Student: The target is an HPt domain-containing protein from Polaribacter reichenbachii, or possibly one domain of it: MCRGNKESILKMVEVFIDQIPKFINELNTAFSDNDLLKIKNEVHKIKPTVHFFGAFKLKEQLLVIDGKTVNELGEIDLKHIIKNINFYASEVINELKTDYKIN

The starting binder is this nanobody: QVQLVESGGGLVQAGGSLRLSCAASGYTFNIILIGWYRQAPGKERELVAGILTFSGATYYADSVKGRFTISRDNAKNTVYLQMNSLKPEDTAVYYCAALRRGGRLSLYWGQGTQVTVSS

How does it sit on the target?

Tutor: The predictions give it no reliable position, so we begin without contacts to trust. Every structure and every effect on binding here comes from computation, with designs scored on their modelled interfaces and nothing measured. Residues are numbered straight along each chain, not by an antibody scheme.

Student: Each mutant builds on the best design so far, the current lead. What does S55->P do in the binder's CDR2?

Tutor: S55 has no dependable partner, and predicted binding is essentially unchanged. The proline mutant also lacks a settled position, so the starting design stays.

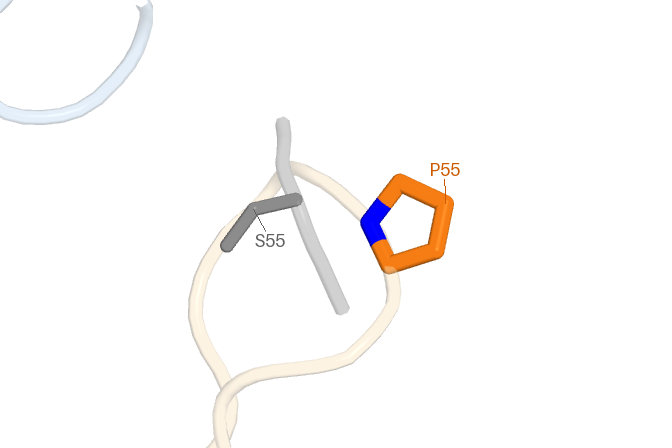
S55->P, with the old binder laid onto the new pose, the old side chain gray and the new orange; target residues, blue in close-ups, are too distant to appear. Throughout, dashed lines are the polar contacts of just the one model drawn; the text goes by what most predictions agree on, which may be fewer bonds.

Student: What about L99->F in CDR3?

Tutor: L99 has no assignable contacts either. This mutant is inferior by the score and is dropped. With neither design reliably placed, contacts cannot explain why the aromatic ring does worse.

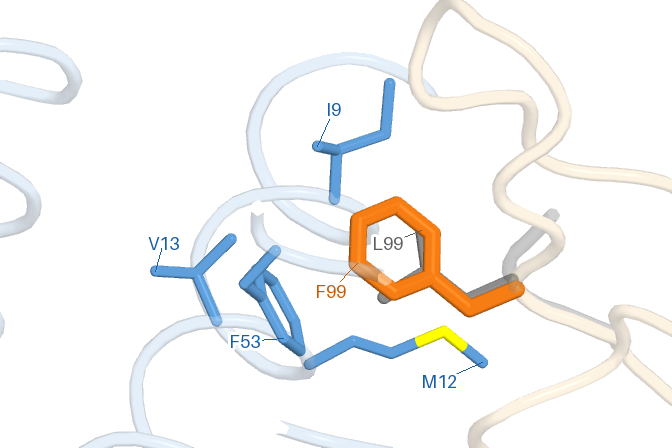
L99->F, with target residues I9, M12, V13 and F53.

Student: And G35->S/F54->W, in CDR1 and CDR2?

Tutor: What G35 and F54 touch is uncertain, and predicted binding is weaker with the pair. Both mutations add bulk, but the binder's placement remains doubtful and neither can be blamed alone.

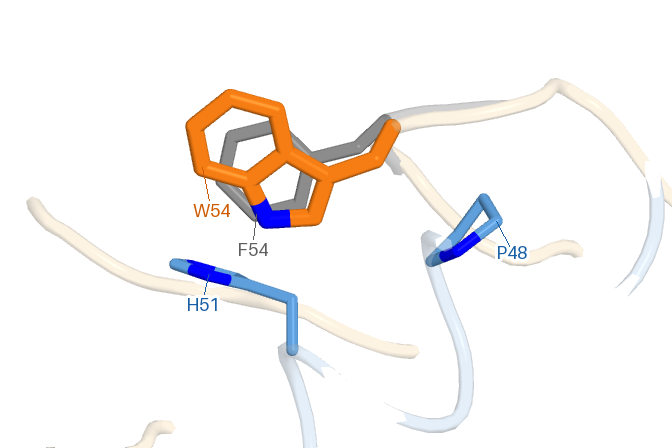
F54->W, with the old binder laid onto the new pose beside target P48 and H51.

Student: What happens with S55->M?

Tutor: The serine still has no clear partner. Predicted binding becomes much stronger, and this mutant is now the current lead. The binder takes a definite position, with M55 against target Q19 and I46. Methionine's long, flexible, nonpolar side chain probably reaches a surface that neither serine nor proline can.

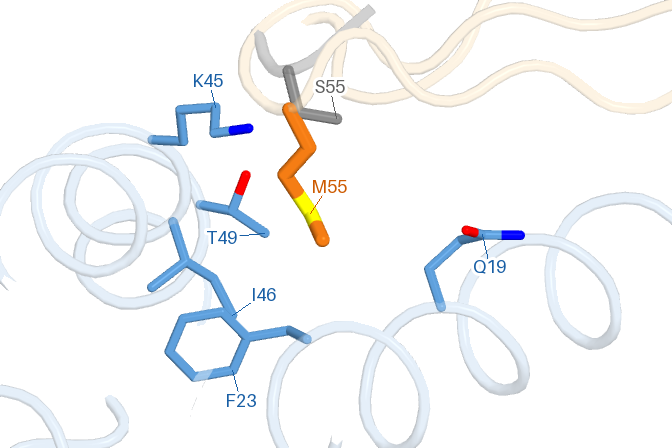
S55->M, with target Q19, F23, K45, I46 and T49.

Student: With M55 in place, how does F54->R fare?

Tutor: F54 rests against target P48 and F52. The mutant is far inferior by the score, and the binder loses its defined position. Those nonpolar rings presumably suit a phenyl group better than a charged arginine, which is costly to remove from water.

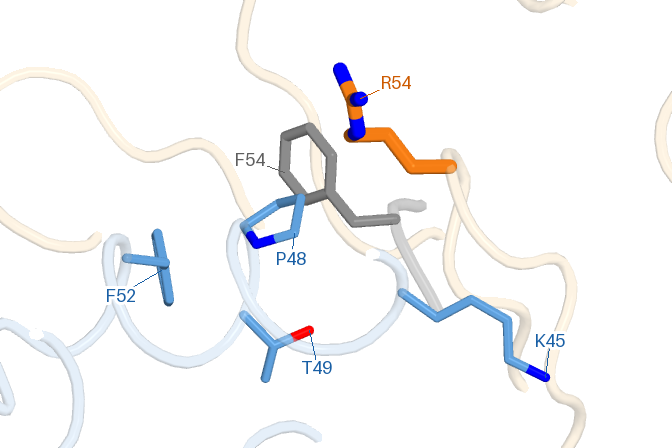
F54->R, with target K45, P48, T49 and F52.

Student: What does L99->P do?

Tutor: In the current lead, L99 lies against target I9 and M12. Proline makes predicted binding much stronger and is carried forward with M55. P99 meets target F52, and the binder shifts. Its I32 leaves target F53 and gains P48 and F52, its L52 gains target M12, and its F29 and N30 let go of F52. Proline restricts the backbone, so the benefit may come from a loop shape that rearranges the wider interface.

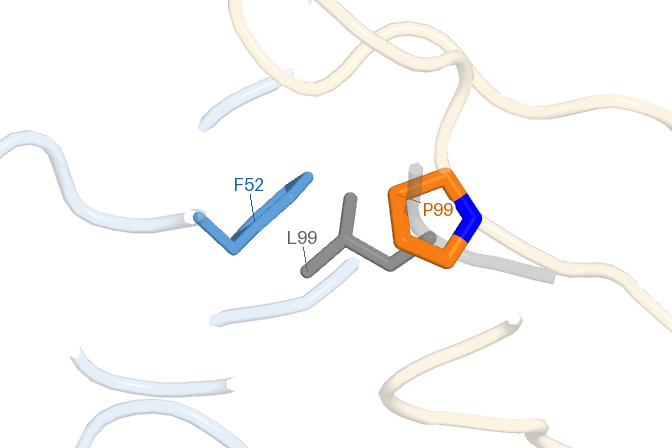
L99->P, with the old binder laid onto the new pose beside target F52.

Student: How about M55->Y?

Tutor: M55 now nestles among target F16, Q19, I46 and T49. With tyrosine, predicted binding is much weaker, and no reliable placement remains. A rigid ring with a hydroxyl probably cannot fit where methionine bends into place.

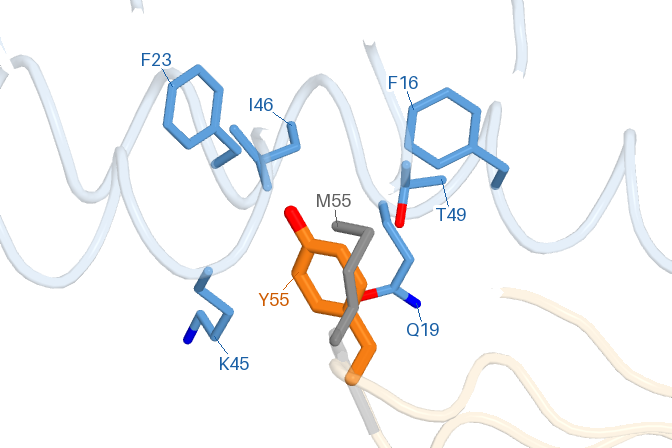
M55->Y, with target residues including F16, Q19, I46 and T49.

Student: And I32->M in CDR1?

Tutor: I32 touches target P48, T49 and F52. By the score, the mutant is greatly inferior. M32 keeps P48 and F52 but loses T49, suggesting that isoleucine's compact, branched shape matters here as well as its nonpolar character.

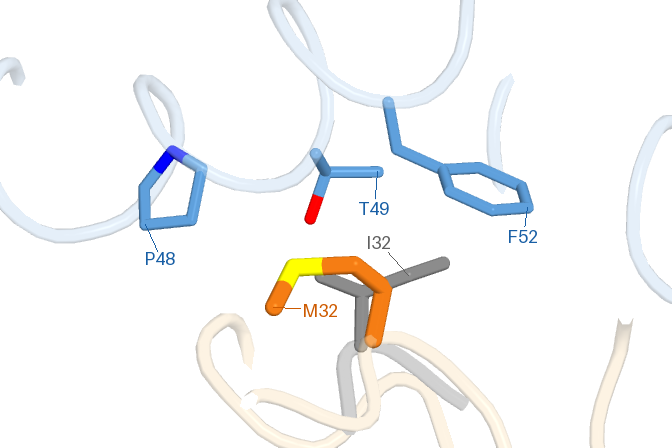
I32->M, with target P48, T49 and F52.

Student: What comes of P99->V?

Tutor: P99 leans on target F52. Predicted binding is far weaker with valine, and the binder's position becomes uncertain. Valine is also small and nonpolar, so proline's advantage over both it and leucine plausibly lies in the ring that constrains the backbone.

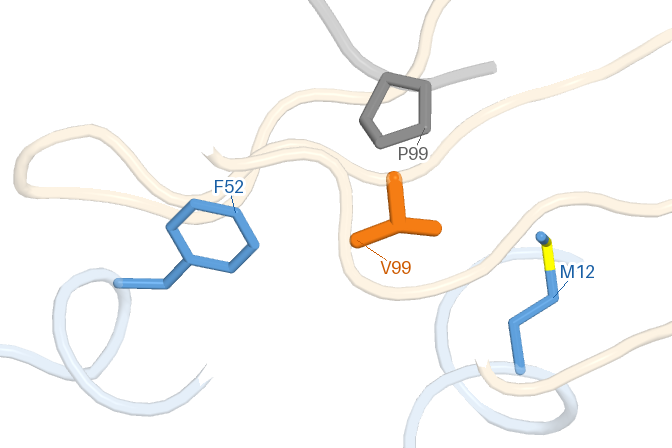
P99->V, with target M12 and F52.

Student: What about T58->V/Y59->R in CDR2?

Tutor: T58 only grazes target V15, while Y59 lies along K11. This pair is far inferior to the current lead by the score. V58 has no lasting contact, while R59 touches target E14 and V15 and forms a salt bridge with E14. The binder moves, bringing its Y37 and P99 onto target M12 and taking its L52 from M12 to Q19. The salt bridge may not repay the disturbed packing, though the two mutations cannot be judged separately.

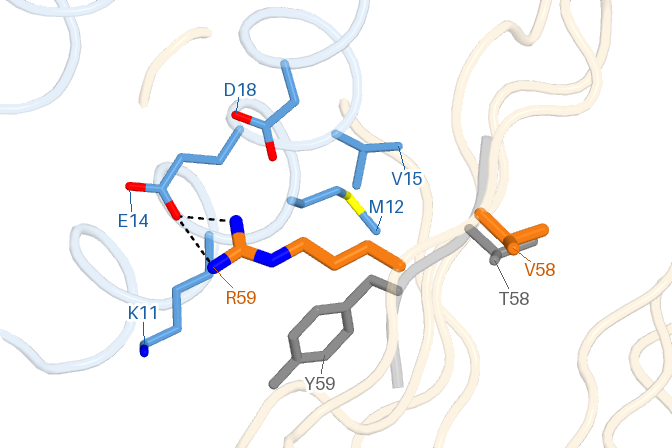
T58->V/Y59->R, with target K11, M12, E14, V15 and D18.

Student: How does I32->L/L107->F turn out?

Tutor: I32 covers target P48, T49 and F52, and L107 in CDR3 touches target I9. Predicted binding comes out much weaker. F107 reaches S8 as well as I9, while L32 loses T49, just as methionine did. That hints at a need for isoleucine's branch near the backbone, although F107 could share the blame.

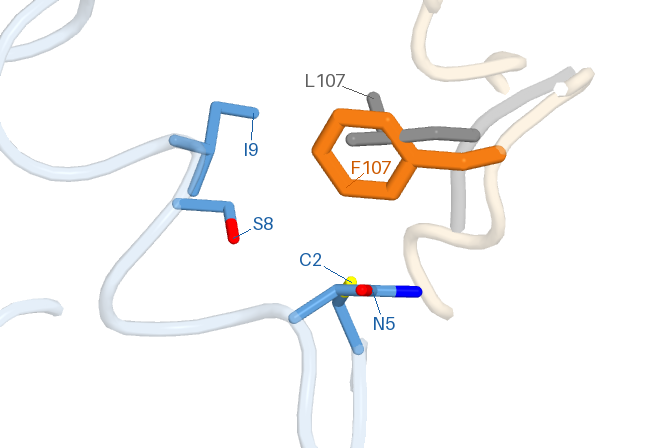
L107->F, with target C2, N5, S8 and I9.

Student: And A57->S in CDR2?

Tutor: A57 sits against target Q19, and the serine mutant is inferior by the score. Yet S57 keeps that contact and adds a hydrogen bond to Q19, while binder Y37 gains one to target S8. The contacts do not explain the loss, though in general a new hydrogen bond need not repay those given up with water.

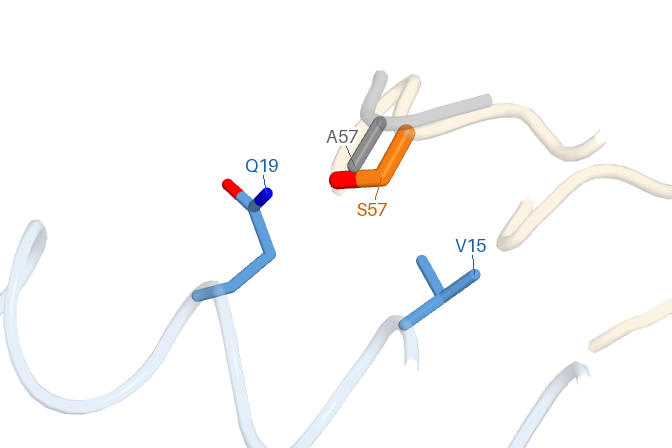
A57->S, with target V15 and Q19.

Student: What does Y59->W do?

Tutor: Y59 rests on target K11. Tryptophan gives weaker predicted binding, although it retains K11 and also reaches V15. The cause is not evident, but touching more of the target clearly does not guarantee a better prediction.

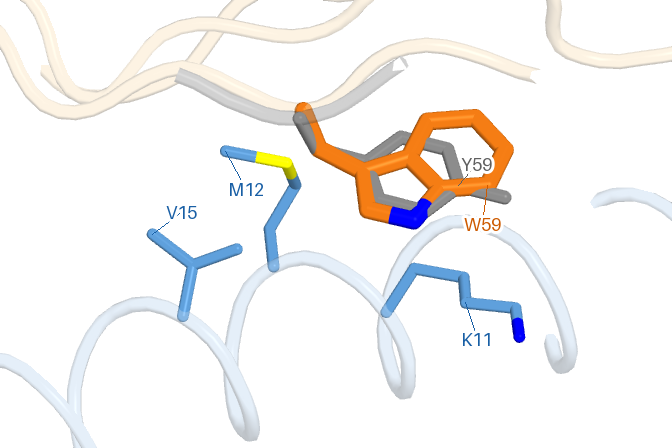
Y59->W, with target K11, M12 and V15.

Student: What about F54->G/R104->K?

Tutor: F54 now contacts target P48, and R104 in CDR3 just brushes target N5. The score puts this mutant far below the current lead. G54 hardly reaches target K45, K104 has no stable partner, and the binder shifts so that its L33 meets target F52. Losing the ring at 54 is the likelier cause, given the arginine result there, but this pair does not isolate it.

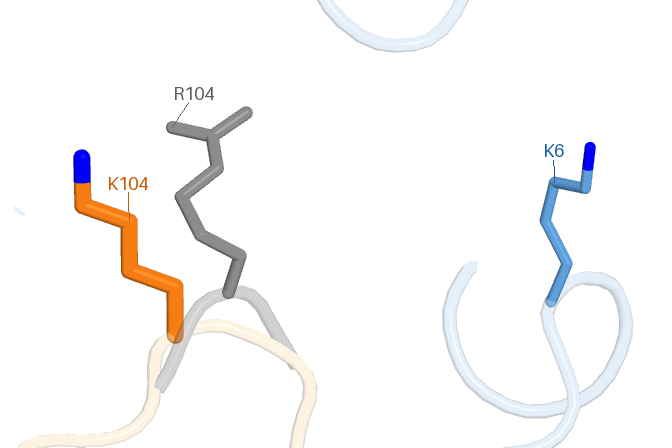
R104->K, with target K6.

Student: How does L52->K fare in CDR2?

Tutor: The binder's L52 lies against target M12, V15 and F16. Predicted binding is much weaker with lysine, and the binder no longer has a trustworthy position. Burying a charge against that nonpolar patch is probably too costly.

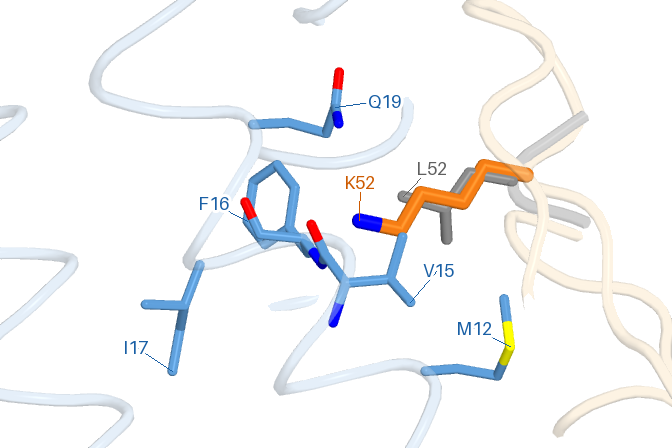
L52->K, with the mutant laid onto the earlier design's pose near target M12, V15, F16, I17 and Q19.

Student: And L33->I/I34->V in CDR1?

Tutor: L33 touches target M12, while I34 has no consistent contact. This mutant is superior by the score and becomes the current lead. I33 keeps M12 and adds target F52 and F53, while V34 still has no steady partner. Elsewhere, binder Y37 gains a hydrogen bond to target S8, and binder R101 settles against target H51. The broader packing of I33 is a plausible cause, but V34 may help indirectly.

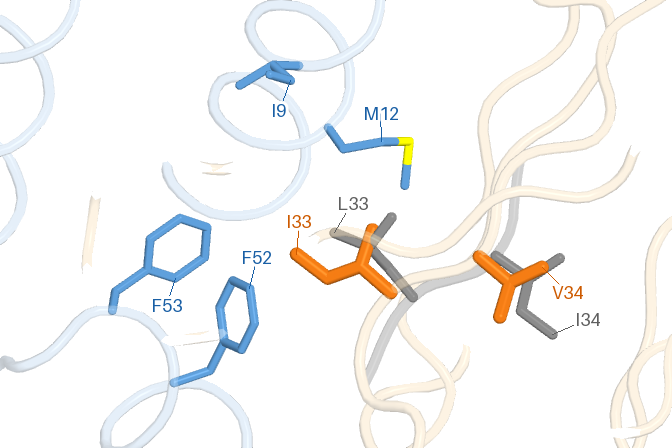
L33->I/I34->V, with target I9, M12, F52 and F53.

Student: What happens with I33->L/R101->G?

Tutor: I33 spans target M12, F52 and F53, while R101 in CDR3 lies against H51 and F52 and hydrogen-bonds to H51. Predicted binding is weaker, so the current lead stands. L33 retains only M12, and G101 scarcely reaches F52. Binder I32 loses target T49, and the hydrogen bond from binder Y37 switches to the backbone of target S8. Both mutations remove contacts, so both may contribute.

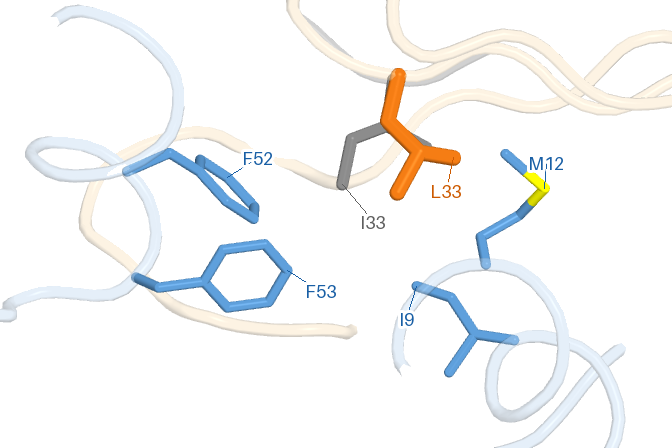
I33->L, with target I9, M12, F52 and F53.

Student: Which design is best overall?

Tutor: The one carrying L33->I/I34->V/S55->M/L99->P. Its predicted binding is much stronger than the starting design's, and its interface with the target's helices is confidently modelled. Its sequence is: QVQLVESGGGLVQAGGSLRLSCAASGYTFNIIIVGWYRQAPGKERELVAGILTFMGATYYADSVKGRFTISRDNAKNTVYLQMNSLKPEDTAVYYCAAPRRGGRLSLYWGQGTQVTVSS

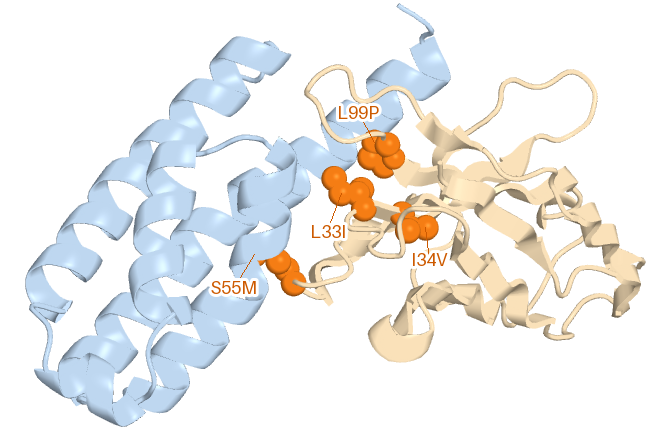
The whole final complex, with the target pale blue, the binder pale orange and side chains that differ from the start as orange spheres.

Student: So what does this target want from a binder?

Tutor: The predictions favor closely fitted nonpolar side chains. The largest gains come from a flexible methionine at binder position 55, among target F16, Q19, I46 and T49, and a proline at 99 beside target F52. They also favor isoleucines at 32 and 33, together covering target M12, P48, T49, F52 and F53, a leucine at 52 on target M12, V15 and F16, and a phenylalanine at 54 on target P48.

Around that core, the favored design keeps a small A57 by target Q19, Y59 on target K11, and hydrogen bonds from Y37 and R101 to target S8 and H51. Its L47 meets target S8 and K11, and its L105 meets target I9 and Y100, though no mutant tests those leucines.

The predictions argue against positive charge at binder positions 52 and 54, tyrosine at 55, and swapping I32 or P99 for a merely similar nonpolar residue. They also give no reason to prefer a design just because it adds a hydrogen bond, a salt bridge or a larger ring.